Client: Which surface of the ribosomal processing cysteine protease Prp does this 77-residue minibinder cover?

The target is: MIKIKYHYTDDFRRKGFTIKGHADFAPIGQDIVCSAVTSNAIGVINSLDRLAKVKFDSVIGQEGFIECLVHEESLNEKTDLLLEHFELTMKSIQKDYRNNIKILKK

The starting binder is: SGQELAYANRELFLASMKVDFPEVTEAELQGFRDKFEAKVEEAVKGKSPEEQQHIANYILSDMQAIFFIPLLRKRRQ

Backbone model:
């Protein structure tokens, strides 16, 4: 099961996400969901860098682990849009693959 | 077919990294291929052809972020 945690500032502005996706290949279709989540995460991180030109507090890629935290002073309307788009995309994937993605609250 | 699709998708990913990160070397690209093949070979032992397909796809997805993030960090230096 892929676990996604969204990070917010104290005043509830989107700041980033953490993805833990190190799961067994059961149930069938987990590889497709991993591919979709990973491709979207890479795309958003690249867009935060290239298009919003942010500073990162954390940007990590390890086995079964992706993390992206934008430095609070870099947050702007572009980062709001990119991070909300990522969240909406993950909810859309989760709707079709309910047993493959869990959104963690904090 | 099974693993063939994962290998094709591997090459598409590496091609995109070469375009997006012009400084990436052929040695780094080949390192990805070698590591991918080694991980797949170990993980598919005793698995059916269908299982092998899913295992290869999973390994590729996981390795993509591991490869991408260090390149992004170097670009920012």
């Amino acid at each position: 099961m892929i676990k996604i945690k969204y990070h917010y500032t104290d005043d509830f502005r989107r700041k980033g996400f953490t993805i833990k996706g190190h799961a067994d290949f059961a149930p069938i279709g987990q590889d497709i969901v991993c591919s979709a989540v990973t491709s979207n995460a890479i795309g958003v991180i690249n867009s935060l860098d290239r298009l919003a030109k942010v500073k990162f507090d954390s940007v990590i890629g390890q086995e079964g682990f992706i993390e992206c935290l934008v430095h609070e002073e870099s947050l702007n309307e572009k980062t709001d849009l990119l991070l909300e788009h990522f969240e909406l995309t993950m909810k859309s994937i989760q709707k079709d693959y309910r047993n493959n993605i869990k959104i963690l609250k904090k | 077919s099974g693993q063939e699709l994962a290998y094709a998708n591997r090459e598409l990913f590496l091609a995109s990294m070469k375009v997006d990160f012009p400084e990436v070397t052929e040695a780094e690209l080949q390192g990805f291929r070698d590591k991918f093949e080694a991980k797949v070979e170990e993980a598919v032992k005793g698995k059916s052809p269908e299982e092998q397909q899913h295992i290869a796809n999973y390994i590729l997805s996981d390795m993509q972020a591991i490869f991408f993030i260090p390149l992004l960090r170097k670009r920012r230096q």

Consultant: It covers the target's helical stretch from Asp31 to Arg50, the loop around Phe25, and the strands and loops from Val54 to Ile66. The binder's third helix lies along this surface, joined by Asp20 from its first helix. All structures and outcomes here are computed predictions about the interface, not measurements. Each mutant is compared with the parent sequence, meaning the best design so far.

Client: Does D20E+I55Y leave binding intact?

Consultant: No, it is predicted to impair binding severely. In the parent, Asp20 hydrogen-bonds to the target's Asn46 and Arg50, and Ile55 rests against target Phe25. The mutant has no reliable placement. Both new side chains are larger and may fit poorly, but neither can be singled out.

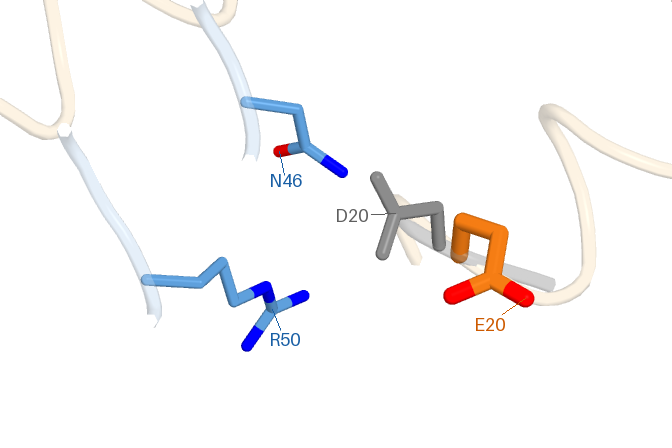
D20E overlaid on the parent's pose near target Asn46 and Arg50, with the old side chain gray, the new one orange and target residues blue. Each close-up shows one of several predicted models, with close polar atoms joined by dashes; a bond that most other predictions lack is treated as absent in the text.

Client: Tell me what S61K+F68Y does to affinity.

Consultant: It lowers predicted affinity sharply. Binder Ser61 sits against target Cys34, and Phe68 against the target's Ile42, Ile45 and Asn46. How the mutant docks is uncertain. Lysine may be too long for its site, or tyrosine's hydroxyl may suit the isoleucines poorly.

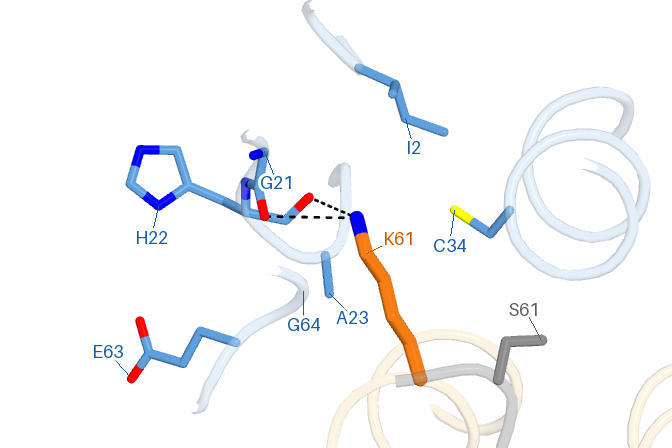
S61K, with target residues including His22, Cys34 and Glu63.

Client: Suppose L72Q+R73F were present. Would this be a poorer binder?

Consultant: Yes, a far poorer one in the prediction, with no dependable bound arrangement. The parent's Leu72 touches target Asp49 and Val59, and Arg73 hydrogen-bonds to that valine's backbone. Glutamine is more polar than leucine and phenylalanine cannot donate the bond, so either could contribute.

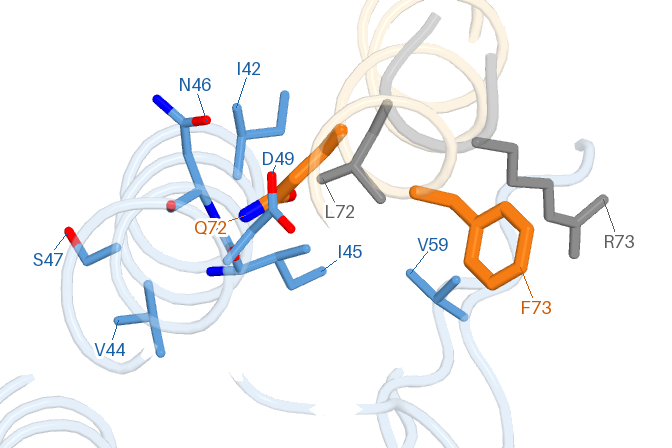
L72Q+R73F overlaid on the parent's pose, near target Ile45, Asp49 and Val59.

Client: Give a verdict on I66H+R73L: tighter, looser, or the same binding?

Consultant: Much looser, as modelled. Binder Ile66 lies against the target's Gln62 and Glu63. Histidine changes shape and polarity there, while leucine cannot make Arg73's bond to the target backbone. The mutant's position is too uncertain to show which matters.

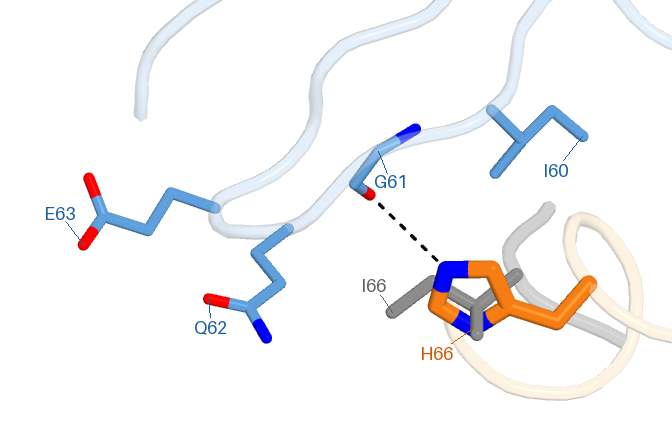
I66H beside target Ile60, Gly61, Gln62 and Glu63.

Client: Does Y58R leave binding intact?

Consultant: No, it impairs predicted binding. Binder Tyr58 packs against target Phe25 and Cys34. Arginine instead touches and hydrogen-bonds to target His22, and binder Ser61 gains contact with target Thr38. These gains apparently do not repay the loss of aromatic packing.

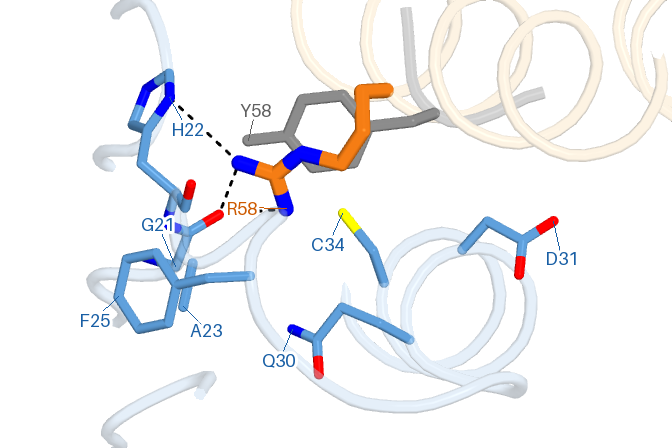
Y58R among target His22, Phe25, Asp31 and Cys34.

Client: What does D20S+I69Q do to affinity?

Consultant: It greatly lowers computed affinity and leaves the binder's placement unresolved. The parent's Ile69 nestles among target Ile45, Val59, Ile60 and Gly61, a nonpolar patch that probably suits glutamine badly. Serine may also be too short to keep Asp20's bond to target Asn46. Either replacement could be responsible.

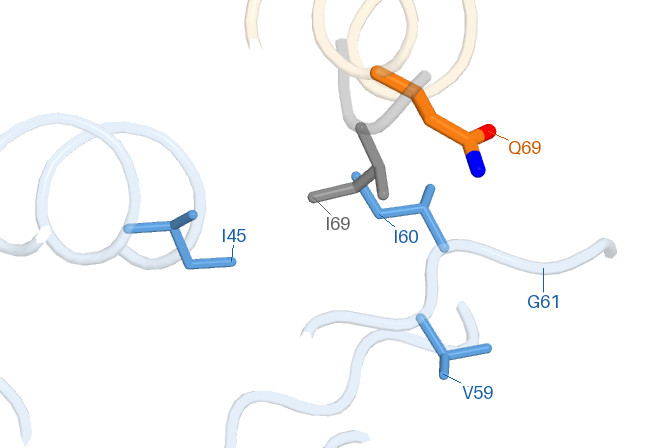
I69Q beside target Ile45, Val59, Ile60 and Gly61.

Client: Suppose R10M were present. Would binding be poorer?

Consultant: No, it is predicted to be better, so R10M joins the parent sequence. Neither arginine nor methionine at this first-helix position keeps a consistent hold on the target, so the contacts do not explain the gain.

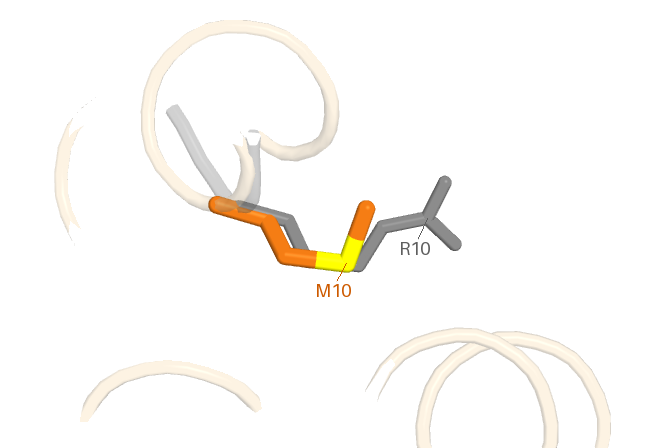
R10M, with no target residue close enough to draw.

Client: Is binding tighter, looser or the same with Q53E?

Consultant: Far looser, by prediction. Both side chains only graze target Asp31, though glutamate may be repelled by it. Farther along the binder's helix, Ile66 loses target Gln62 and Ile69 loses target Ile45. Binder Leu72 gains target Phe56, and Asp62 escapes the like charge of target Glu63, evidently without compensating.

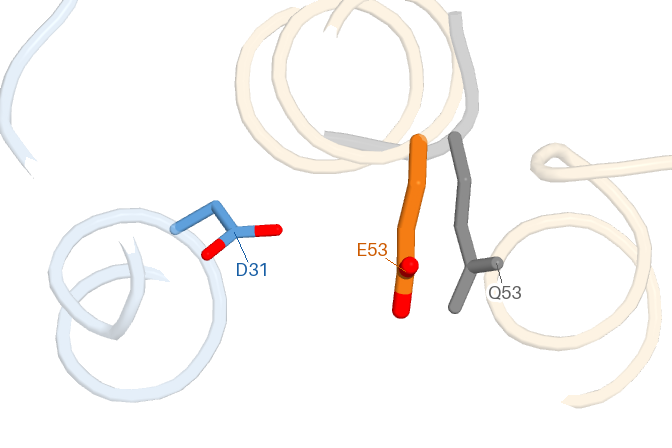
Q53E near target Asp31.

Client: Does binding survive D62R+I69F intact?

Consultant: No, modelled binding suffers badly. Binder Asp62 lies against target Glu63 despite their shared charge, and hydrogen-bonds to the backbone of target Gly64. Arginine loses that bond and merely brushes the surface. Phenylalanine at 69 keeps target Ile45 and Ile60 but trades the target's Val59 and Gly61 for its Ser58 and Ile66. Binder Ser61 and Leu72 gain contacts, while Tyr58 loses target Gln30 and Asp31. The bulkier pair may shift the helix, though their effects cannot be separated.

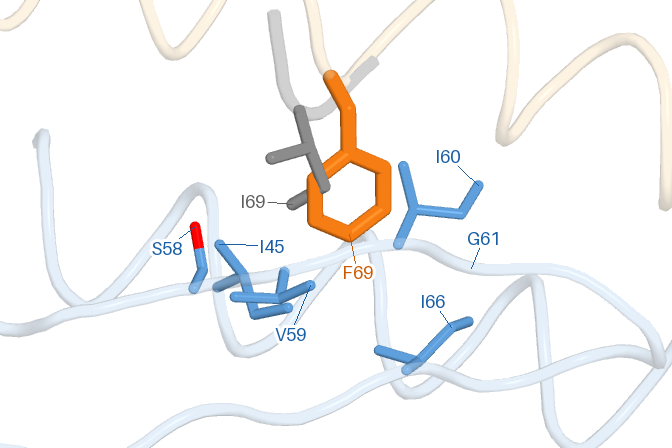
I69F among target Ile45, Ser58, Val59, Ile60 and Ile66.

Client: Tell me how Q53E+Y58R affects affinity.

Consultant: It lowers expected affinity. Binder Glu53 puts a negative charge near target Asp31. In this parent, Tyr58 touches target Phe25, Gln30, Asp31 and Cys34 and bonds to the backbone of target Ala26 and Asp31. Arginine exchanges all that for target His22 and a backbone bond to target Ala23. Binder Ser61 gains target Thr38, but Ile55 loses target Phe25, suggesting a weaker grip on that loop.

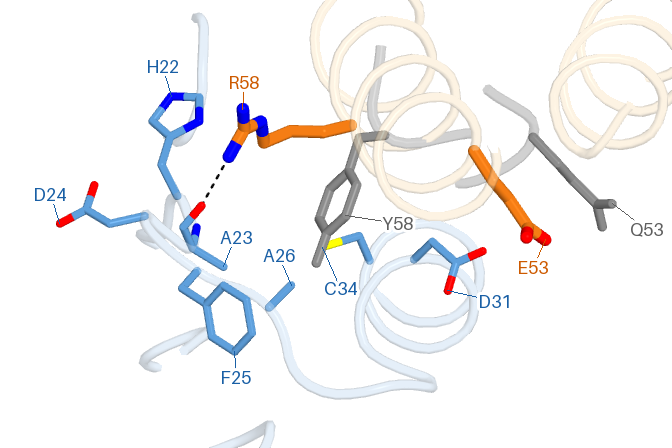
Y58R and Q53E, with target His22, Ala23, Phe25, Asp31 and Cys34.

Client: If H54Y+I66S were present, would the binder be poorer?

Consultant: Yes, much poorer as computed, with no clear way of docking. Binder His54 touches and hydrogen-bonds to target Asp31, a geometry the longer tyrosine may not reproduce. Serine would offer less surface than Ile66 to target Gln62 and Glu63. Both are plausible causes.

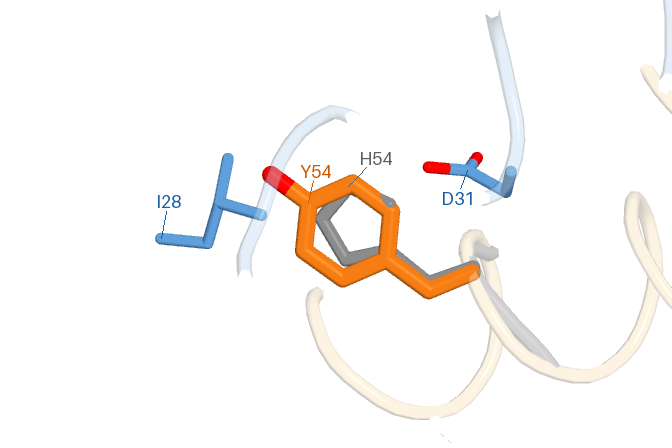
H54Y overlaid on the parent's pose near target Ile28 and Asp31.

Client: What is your verdict on D20S+L72F?

Consultant: Predicted binding is far looser. The parent's Leu72 fits against target Ile45, Asp49 and Val59, where a phenyl ring may be too bulky. Serine at 20 could also forfeit the bond to target Asn46. With no trustworthy structure for this complex, both remain guesses.

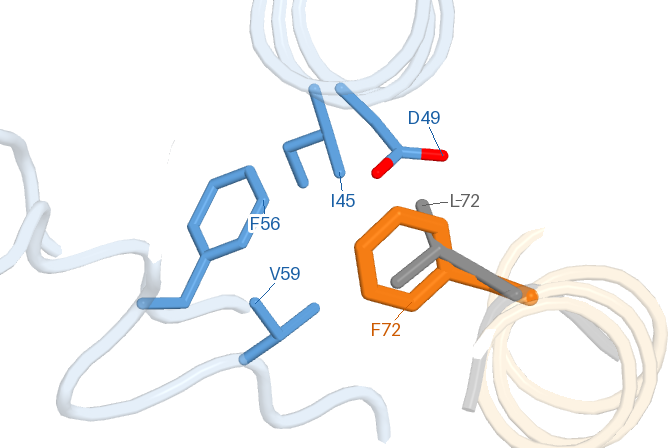
L72F beside target Ile45, Asp49, Phe56 and Val59.

Client: Does Y58R alone leave binding intact now that the parent carries R10M?

Consultant: No, it again impairs predicted binding. Arginine rests only against target His22, giving up tyrosine's packing and backbone bonds. Binder Ile55 also loses target Phe25, and binder Asn57 no longer leans on target Asp31. The ring seems to help seat its neighbours.

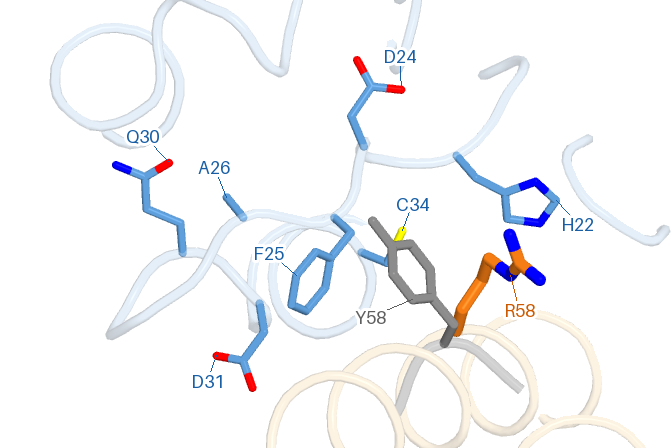
Y58R with target His22, Phe25, Ala26, Gln30, Asp31 and Cys34.

Client: Tell me what I69T does to affinity.

Consultant: It lowers modelled affinity steeply, and the mutant finds no convincing position. Threonine is branched like isoleucine but smaller and polar, so it probably covers target Ile45, Val59, Ile60 and Gly61 poorly. This lone replacement shows that position 69 matters in its own right.

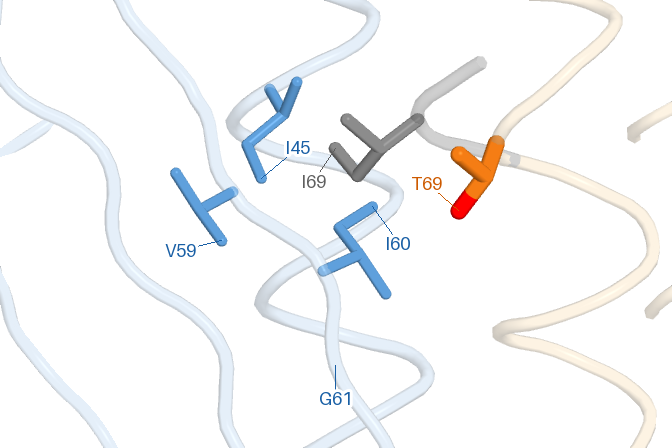
I69T beside target Ile45, Val59, Ile60 and Gly61.

Client: Suppose Q64E were added. Would that make a poorer binder?

Consultant: Yes, a poorer one in the prediction. Binder Gln64 skims target Thr38, Ser39 and Ile42, and glutamate skims just the last two. Meanwhile, binder Tyr58 loses target Gln30 and its bond to the backbone of target Asp31, so the cost may be indirect.

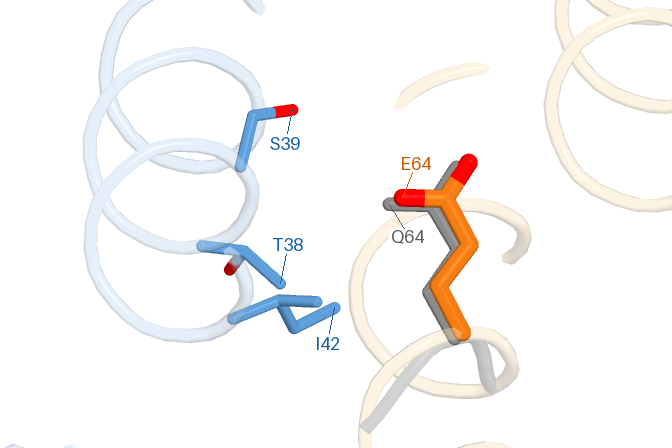
Q64E near target Thr38, Ser39 and Ile42.

Client: Tighter, looser or the same for H54I?

Consultant: Much looser, as computed, and the bound arrangement is in doubt. Isoleucine's side chain cannot make His54's hydrogen bond to target Asp31, and would presumably leave that carboxylate facing a nonpolar group.

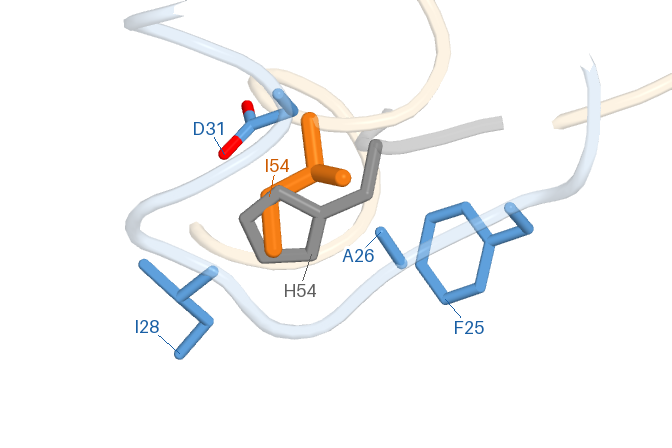
H54I near target Phe25, Ala26, Ile28 and Asp31.

Client: Does S61N leave binding intact?

Consultant: No, it is expected to weaken it. In this parent, Ser61 touches target Cys34 and bonds to the backbone of target Ser35. Asparagine touches both and hydrogen-bonds to target Ser35 and the backbone of target Asp31. The added contacts do not explain the loss, though a larger amide may be costly to bury here.

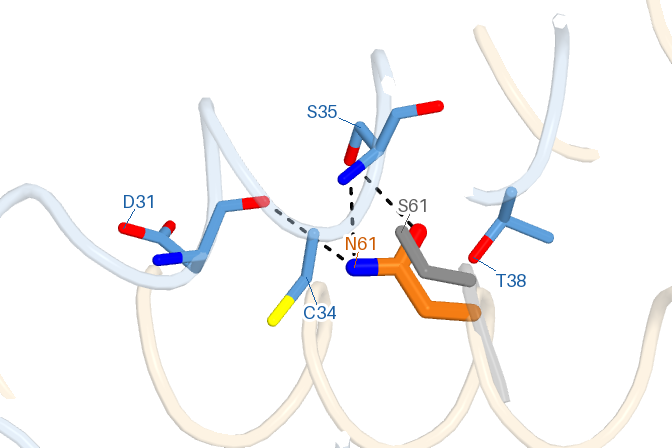
S61N among target Asp31, Cys34, Ser35 and Thr38.

Client: What does Q64E+P70S do to affinity?

Consultant: It raises predicted affinity, and both replacements enter the parent sequence. Glu64 only grazes target Ile42, and neither proline nor serine at 70 has lasting target contact. Elsewhere, binder Glu50 reaches target Ile28, while Asp62 bonds to target His22 and is no longer close to the charge of target Glu63. Binder Ser61 loses target Cys34, and Ile69 loses target Ile45. Since Q64E alone was unfavorable on the same parent, P70S appears to make the difference, alone or together with it. Removing a proline may let the third helix settle differently.

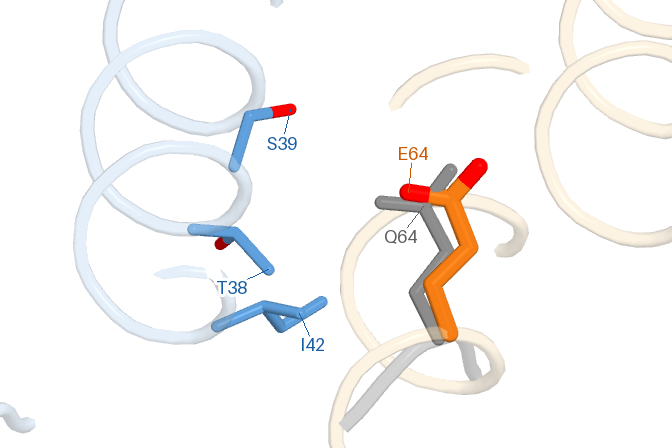
Q64E with target Thr38, Ser39 and Ile42.

Client: Suppose this parent carried H54I. Would it be a poorer binder?

Consultant: Yes, far poorer, as modelled. His54 now touches target Ile28 as well as bonding to target Asp31, whereas isoleucine scarcely reaches target Gly29. Binder Glu50, Ile55 and Asn57 also lose their packing against target Ile28, Phe25 and Asp31, respectively. Histidine appears to anchor this end of the helix.

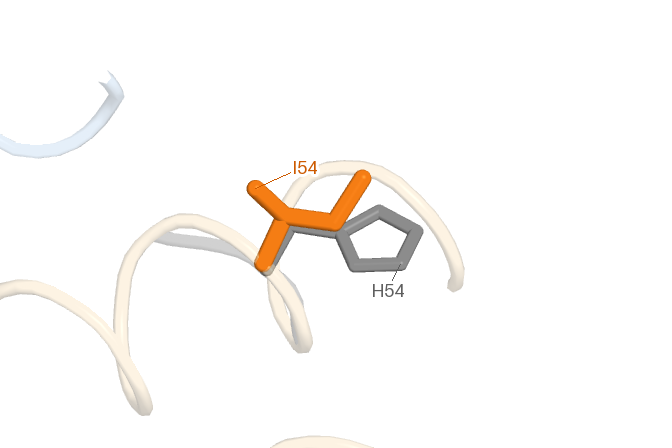
H54I, with the parent overlaid on the mutant's pose and no target residue close enough to draw.

Client: Which design comes out best overall?

Consultant: The one carrying R10M+Q64E+P70S. It is predicted to bind far better than the start, and its interface is modelled with confidence.

Its sequence is: SGQELAYANMELFLASMKVDFPEVTEAELQGFRDKFEAKVEEAVKGKSPEEQQHIANYILSDMEAIFFISLLRKRRQ

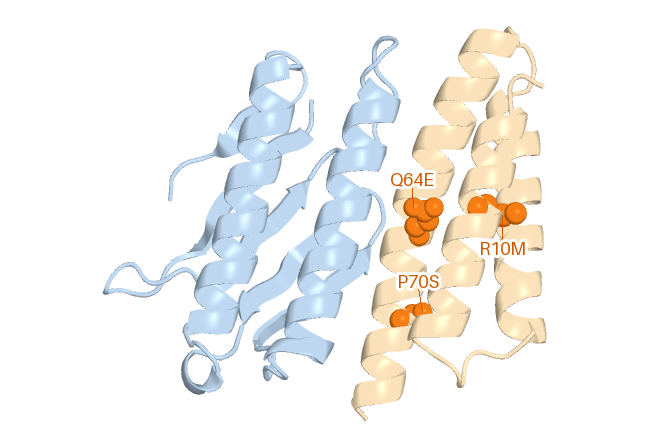
The whole final complex, with the target pale blue, the binder pale orange and the side chains of R10M, Q64E and P70S as orange spheres.

Client: So what does this target want from a binder?

Consultant: The predictions favor a long helix with histidine at 54 to bond to target Asp31, tyrosine at 58 against target Phe25 and Cys34, a small serine at 61, and nonpolar isoleucine at 69 over the target's Val59 to Gly61 strand. Single replacements support each of these.

The best design also keeps hydrophobic Ile55, Ile66, Phe68 and Leu72 and hydrogen-bonding Asp20, Asp62 and Arg73, although these binder residues were changed only in pairs. Its Arg75 and Arg76 form salt bridges with target Asp49 and were never varied.

The predictions disfavor a negative charge at 53 near target Asp31, isoleucine at 54, arginine at 58, larger residues at 61 and polar ones at 69. Both computed gains come from positions with little or no target contact, so they favor keeping the contact face and adjusting what lies around it, such as a proline within the binding helix.